# Swaps in a minibinder against a bacterial HotDog domain

The target was a bacterial acyl-CoA thioesterase-like N-terminal HotDog domain-containing protein.

Target sequence: MHEFNPFSINKPKFLDILGFSDFNLDKDNKTLELKFNASVDLTHSNDTIVQGGFVTAMLDSCMAQLVLALTNGQVNPLTLDINVQFLRPCTVGEILVRAKYIKEGRTIAYTSAELFQNNKIVASATATSKLV

Starting binder, 87 residues: SLTFPERFDKHATEVIAEAQETIDELKASGKGSDAQLAKLTKIKESMKKVQEDFRKAAKKKHPNAFLLMVLAQQFNKLLRKFKKAAA

Structure prediction before any mutation:
Amino acid sequence: MHEFNPFSINKPKFLDILGFSDFNLDKDNKTLELKFNASVDLTHSNDTIVQGGFVTAMLDSCMAQLVLALTNGQVNPLTLDINVQFLRPCTVGEILVRAKYIKEGRTIAYTSAELFQNNKIVASATATSKLV
Amino acid sequence: SLTFPERFDKHATEVIAEAQETIDELKASGKGSDAQLAKLTKIKESMKKVQEDFRKAAKKKHPNAFLLMVLAQQFNKLLRKFKKAAA
Repeated sequence: MHEFNPFSINKPKFLDILGFSDFNLDKDNKTLELKFNASVDLTHSNDTIVQGGFVTAMLDSCMAQLVLALTNGQVNPLTLDINVQFLRPCTVGEILVRAKYIKEGRTIAYTSAELFQNNKIVASATATSKLV
Repeated sequence: SLTFPERFDKHATEVIAEAQETIDELKASGKGSDAQLAKLTKIKESMKKVQEDFRKAAKKKHPNAFLLMVLAQQFNKLLRKFKKAAA
């Protein structure tokens, strides 16, 4: 009995643009981790610092995909707002994003995510999503 | 050639059949305890449930590729649990 390679299923294009490389869903703890390998194409004028909009997209994607994955796609989370604190410069290379629920309501989910690089927190976010 | 979702579905069908063969062999040999056989059967039924969820997700007009990847990974986790419980 052999395992099936999940990456033989085509990656979502929007995640691939961000450098998506790996994921881990922990159903027991209700957390999702996404890994990205940020390329120089995501940097602004210094060619070393990832633009904050892409950092925000990585955080938002992880929170949305957490909800999608834990509901087996039965609800589609639509981001209503996102608040991001940029704590350190994000550089080219490996990135880890971890998302969890703050609160799961009937029609609204509240989530949080943290983005790490070199084992240091780089950014944190909270989001409110409509469950449709 | 098979699409990626069809390749997973074929693979999952084969793995579930092999899991059933393992259960049947342990039962026929007398080597499997009732507790072990019940655990293996429960894991196999969970594999079938994940395959059904994958089929539903793949049938949507615009399937979510990330969800399909997650379901395939969940199936692999159940296979690892099955192998450990069968050892």

All structures and binding outcomes here were computed, not measured.

## Trial 1: F54E + V70L

With F54E + V70L, predicted affinity fell sharply. V70, in binder helix 3, had rested against target F23 and A69, while F54 in helix 2 had no stable target contact. The variant could not be placed reliably on the target. Leucine may have crowded the site, or glutamate may have unsettled the binder's fold.

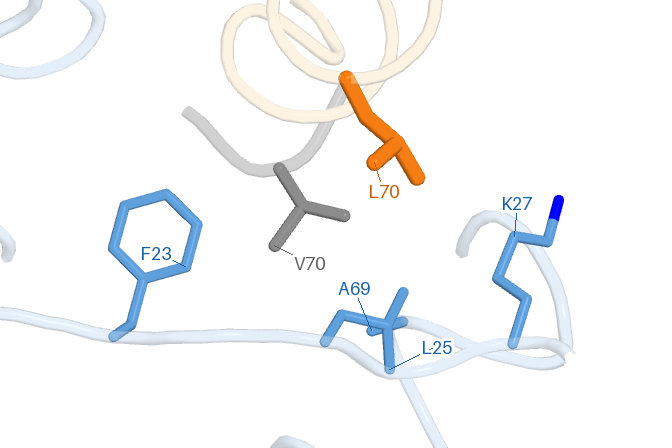
V70L overlaid on the earlier pose near target F23 and A69, with the old side chain gray, the new one orange and target residues blue. Here and below, any dashes link polar atoms that lie close in one sampled model; a bond that most other predictions lack is treated as absent in the text.

## Trial 2: M69L

M69L alone produced a predicted loss. In helix 3, methionine had nestled among target P6, F7, I9, F20 and F23. Leucine kept all but I9, suggesting that a longer, unbranched side chain fitted this hydrophobic patch better.

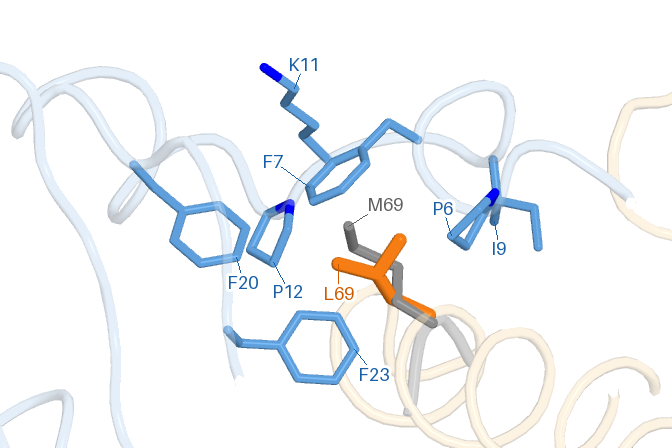
M69L among target P6, F7, I9, F20 and F23.

## Trial 3: Q74Y + N76R

Q74Y + N76R ranked far lower. In helix 3, Y74 only grazed target K27, which glutamine had leaned on. R76 touched target E3 and P6 but lacked asparagine's hydrogen bond to the target F4 backbone. Binder Q73 also lost its bond to the target F23 backbone. Either bulkier residue could have disturbed the fit.

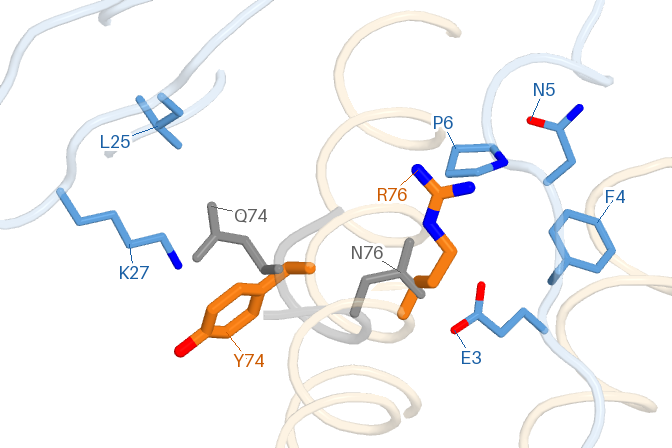
Q74Y + N76R near target E3, F4, P6 and K27.

## Trial 4: N76T

Computed binding went down with N76T. Threonine preserved both the contact with target E3 and the bond to the target F4 backbone, so local contacts did not explain the loss. Elsewhere, binder R7 left target F4 and binder K77 lost its bond to the target L25 backbone, hinting at a subtle shift.

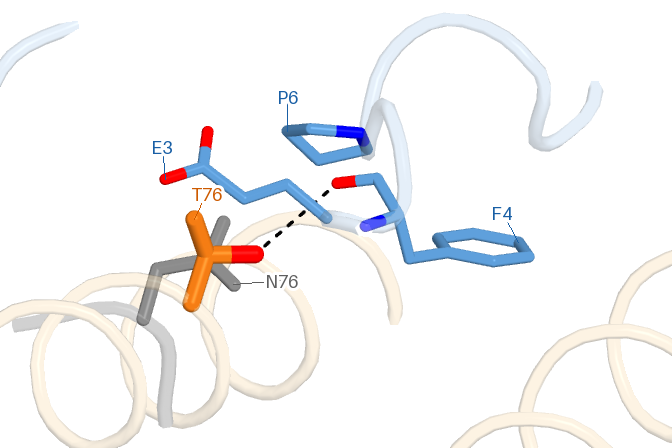
N76T beside target E3, F4 and P6.

## Trial 5: K60E

K60E left predicted affinity essentially unchanged. The loop lysine had hydrogen-bonded to the target G73 backbone, whereas glutamate made no lasting contact. That bond appeared dispensable, although new packing elsewhere, including binder A65 against target I9, may have compensated. The working design kept lysine.

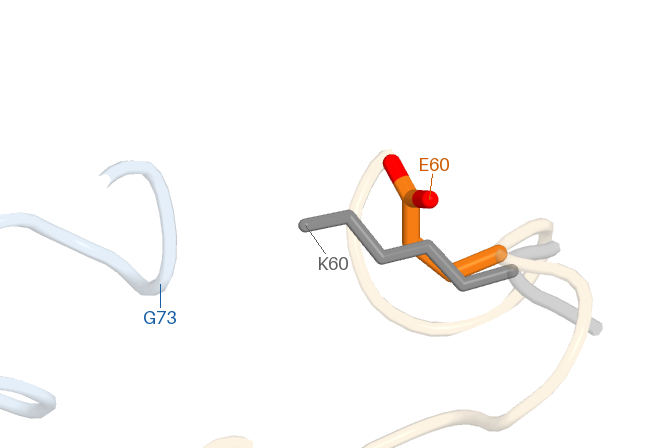
K60E near target G73.

## Trial 6: F4Y + L79N

F4Y + L79N brought a predicted gain and became the working design. In helix 1, phenylalanine had touched target S8 and I9. Tyrosine also reached target F4 and P6 and hydrogen-bonded to the P6 backbone. In helix 3, N79 gave up leucine's contacts with target M1 and E3. Tyrosine seemed the likelier contributor, but neither swap was tested alone.

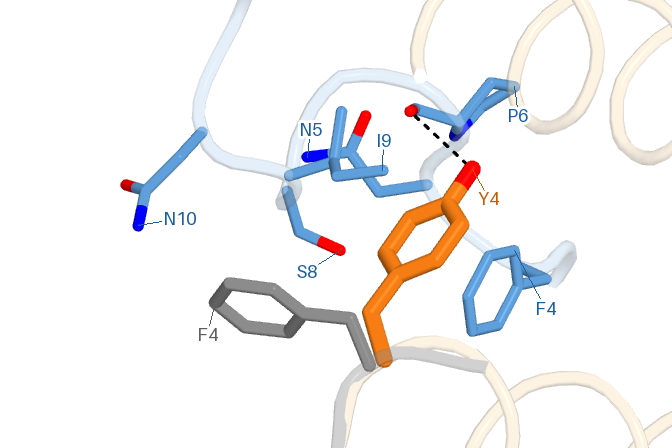
F4Y beside target F4, P6, S8 and I9.

## Trial 7: Y4F + E18R

The predicted effect of Y4F + E18R was negative. Phenylalanine retained tyrosine's packing but, lacking the hydroxyl, lost the bond to the target P6 backbone. Binder position 18, also in helix 1, only brushed target M1 with either residue. The missing bond or the reversed charge could have been responsible.

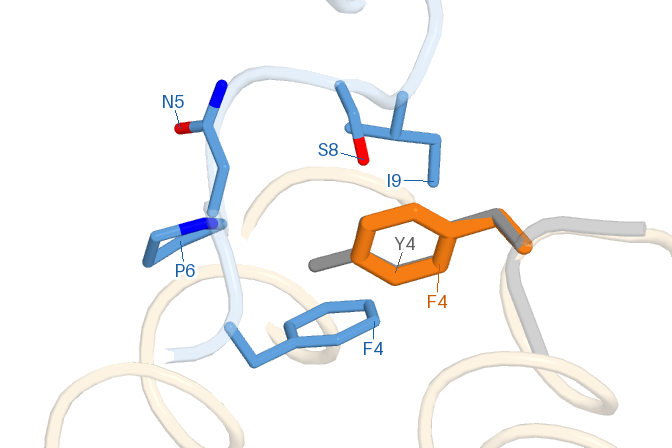
Y4F beside target F4, P6, S8 and I9.

## Trial 8: Y4A + L71K

Y4A + L71K ranked about level and was not kept. Of tyrosine's partners, alanine retained only target I9. In helix 3, K71 hydrogen-bonded to target N72, which leucine had hardly reached, while binder D53 lost its bond to that residue. The new contacts may have offset the losses, so tyrosine did not appear indispensable.

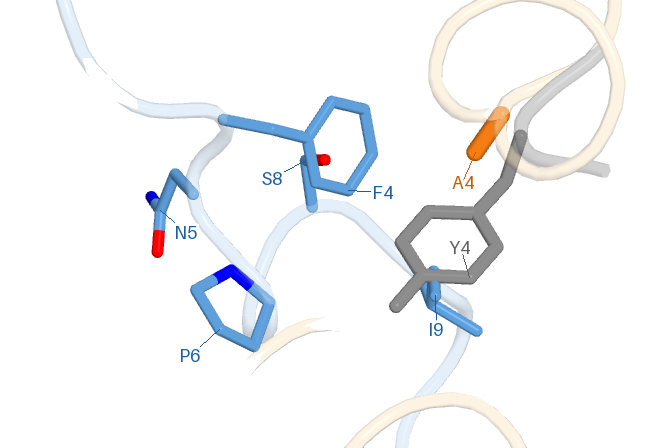
Y4A near target F4, P6, S8 and I9.

## Trial 9: A65V

Predicted affinity rose with A65V, which joined the working design. Near the start of helix 3, valine touched target I9 and P12 as alanine had, probably covering that nonpolar surface more fully. Farther along the helix, binder Q73 gained hydrogen bonds to the backbone of target F23 and L25, and binder K77 gained one to target N24.

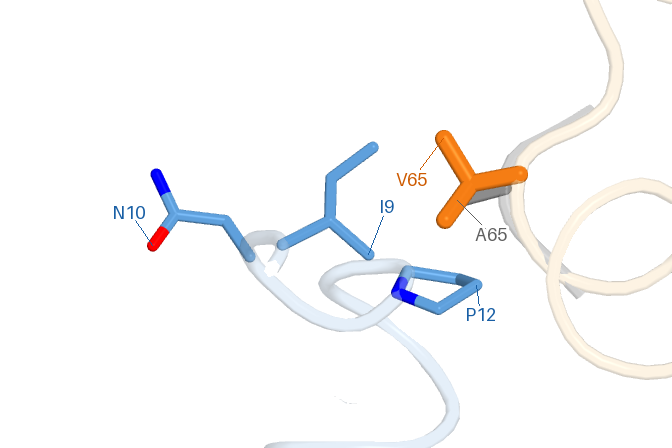
A65V against target I9 and P12.

## Trial 10: M69F + N76G

M69F + N76G caused a large predicted loss. No trustworthy binding arrangement emerged, so the new contacts were unknown. A rigid ring may not have fitted methionine's space beside target F7, F20 and F23. Glycine removed the side chain that had met target E3 and F4, and may also have loosened helix 3.

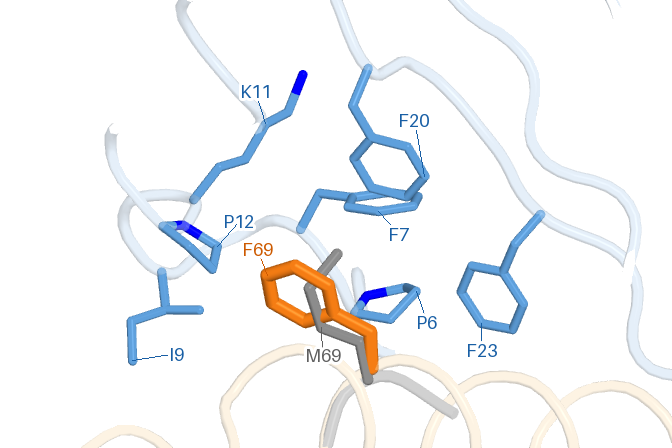
M69F near target P6, F7, I9, F20 and F23.

## Trial 11: K61P + N79I

Computed binding went up with K61P + N79I, and both swaps were carried forward. Isoleucine restored the packing against target M1 and E3 that asparagine had lacked. Binder H11 and E18 gained bonds to the backbone of target H2 and M1, respectively. Loop position 61 had no sustained target contact either way, though proline might have stiffened the loop. The credit could not be divided.

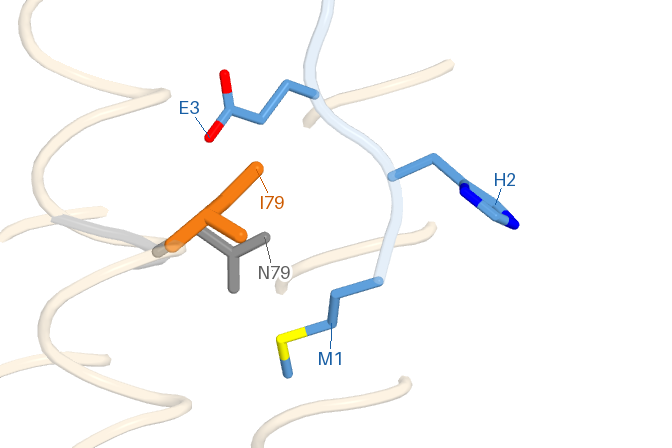
N79I beside target M1, H2 and E3.

## Trial 12: N76S + R80K

For N76S + R80K, the predicted effect was strongly negative. Serine lost the target E3 contact and the bond to the target F4 backbone. A turn along helix 3, lysine failed to keep arginine's salt bridge with target E3, despite having the same charge. Binder M69 also lost target P6 and F20, suggesting that the disruption had spread.

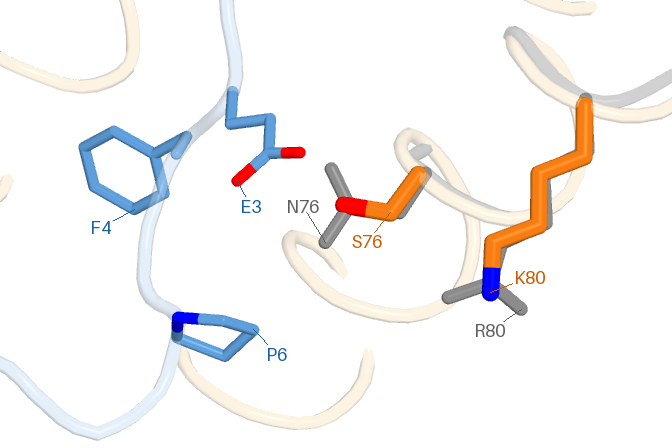
N76S + R80K near target E3, F4 and P6.

## Trial 13: R7W + F82L

Predicted affinity fell steeply with R7W + F82L. In helix 1, tryptophan still touched target F4 but lost arginine's hydrogen bonds to target S8, including its backbone. Binder Y4 also parted from target P6. In helix 3, L82 kept phenylalanine's contact with target M1. The contacts pointed toward position 7, without isolating it.

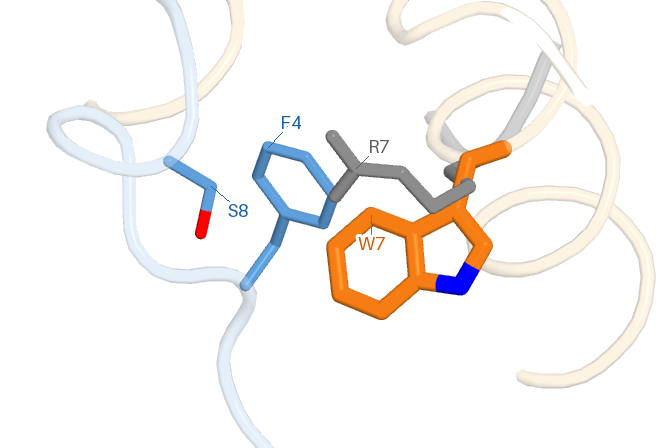
R7W near target F4 and S8.

## Trial 14: R7L + N64S

R7L + N64S ranked lower. Like tryptophan, leucine kept target F4 but lost the bonds to target S8, consistent with a preference for a long polar donor there. In the loop, S64 skimmed target Q65 and L68, much as asparagine had skimmed L68. Binder Q73 and Q74 also lost their bonds to the target L25 backbone.

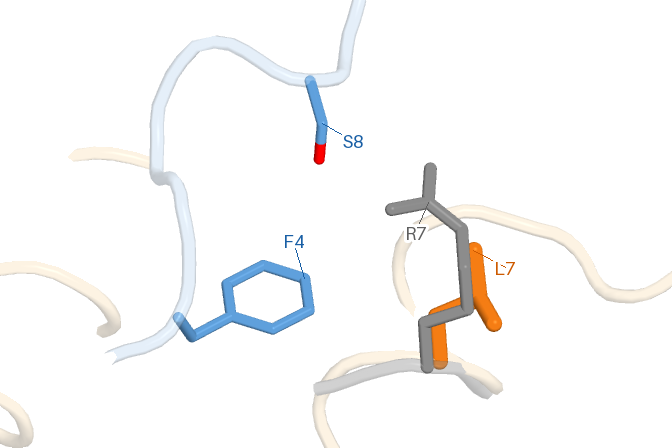
R7L near target F4 and S8.

## Trial 15: H11F + F82W

The predicted effect of H11F + F82W was neutral, and the working design stayed as it was. In helix 1, F11 lay against target H2, E3 and F4, trading histidine's bond to the H2 backbone for added packing. W82 still met target M1. Together, these aromatic replacements seemed tolerated.

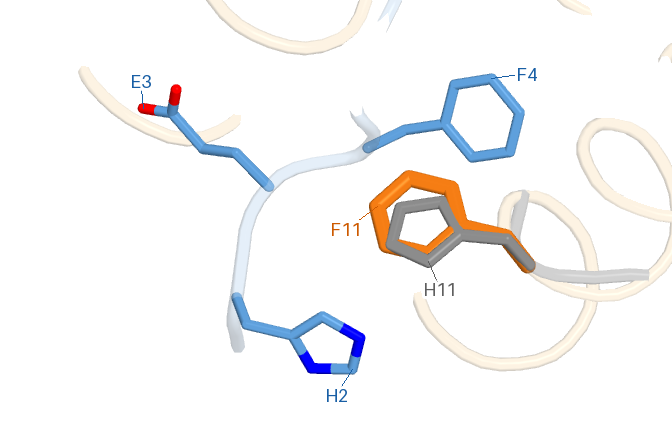
H11F against target H2, E3 and F4.

## Trial 16: A19L + M69L

A19L + M69L gave a large predicted loss. In helix 1, L19 lost alanine's faint contact with target M1, and binder E18 and K83 also lost interactions there. L69 again missed target I9, and this time F20 too. The earlier M69L result implicated position 69, while A19L may have added to the cost.

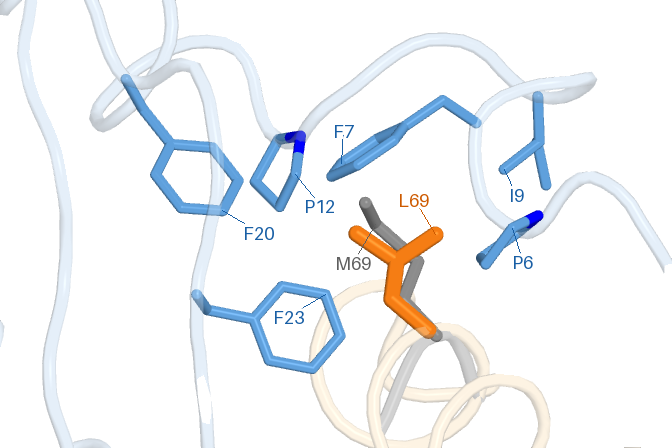
M69L among target P6, F7, I9, F20 and F23.

## The final design

The best design came from trial 11 and carried F4Y + K61P + A65V + L79I relative to the start. It ranked far higher than the starting binder, with a confidently predicted interface.

Final sequence: SLTYPERFDKHATEVIAEAQETIDELKASGKGSDAQLAKLTKIKESMKKVQEDFRKAAKKPHPNVFLLMVLAQQFNKLIRKFKKAAA

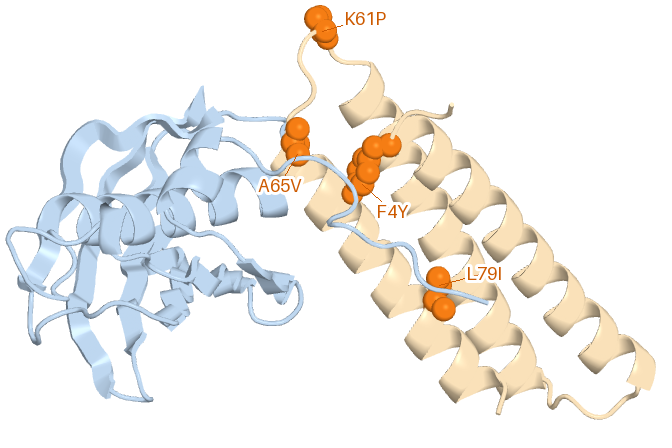
The final complex, with the target pale blue, the binder pale orange and side chains differing from the start as orange spheres.

## What this target wants from a binder

The predictions favored a hydrophobic center on binder helix 3: valine at 65 against target I9 and P12, and flexible methionine at 69 among target P6, F7, I9, F20 and F23. Flanking these were binder F66, against target F20, F23, L32 and L34, and binder V70, against target F23, L25 and A69. F66 was never varied, and V70 was changed only in a pair.

Polar residues continued along that helix. Binder Q73, Q74 and K77 hydrogen-bonded to the target strand spanning F23 to L25. Asparagine was favored at 76, bonding to the target F4 backbone, and the best design kept R80's salt bridge with target E3.

Around the target's N-terminal loop, paired swaps supported nonpolar I79 against target M1 and binder R7 as a donor to target S8. Binder Y4 bonded to the target P6 backbone, though it appeared replaceable alongside another swap. Binder positions 11 and 60 looked more permissive.

The predictions argued most directly against leucine at 69 and threonine at 76. Every other replacement at those positions also ranked lower, as did hydrophobic residues at 7 and lysine at 80, but always with a second swap present.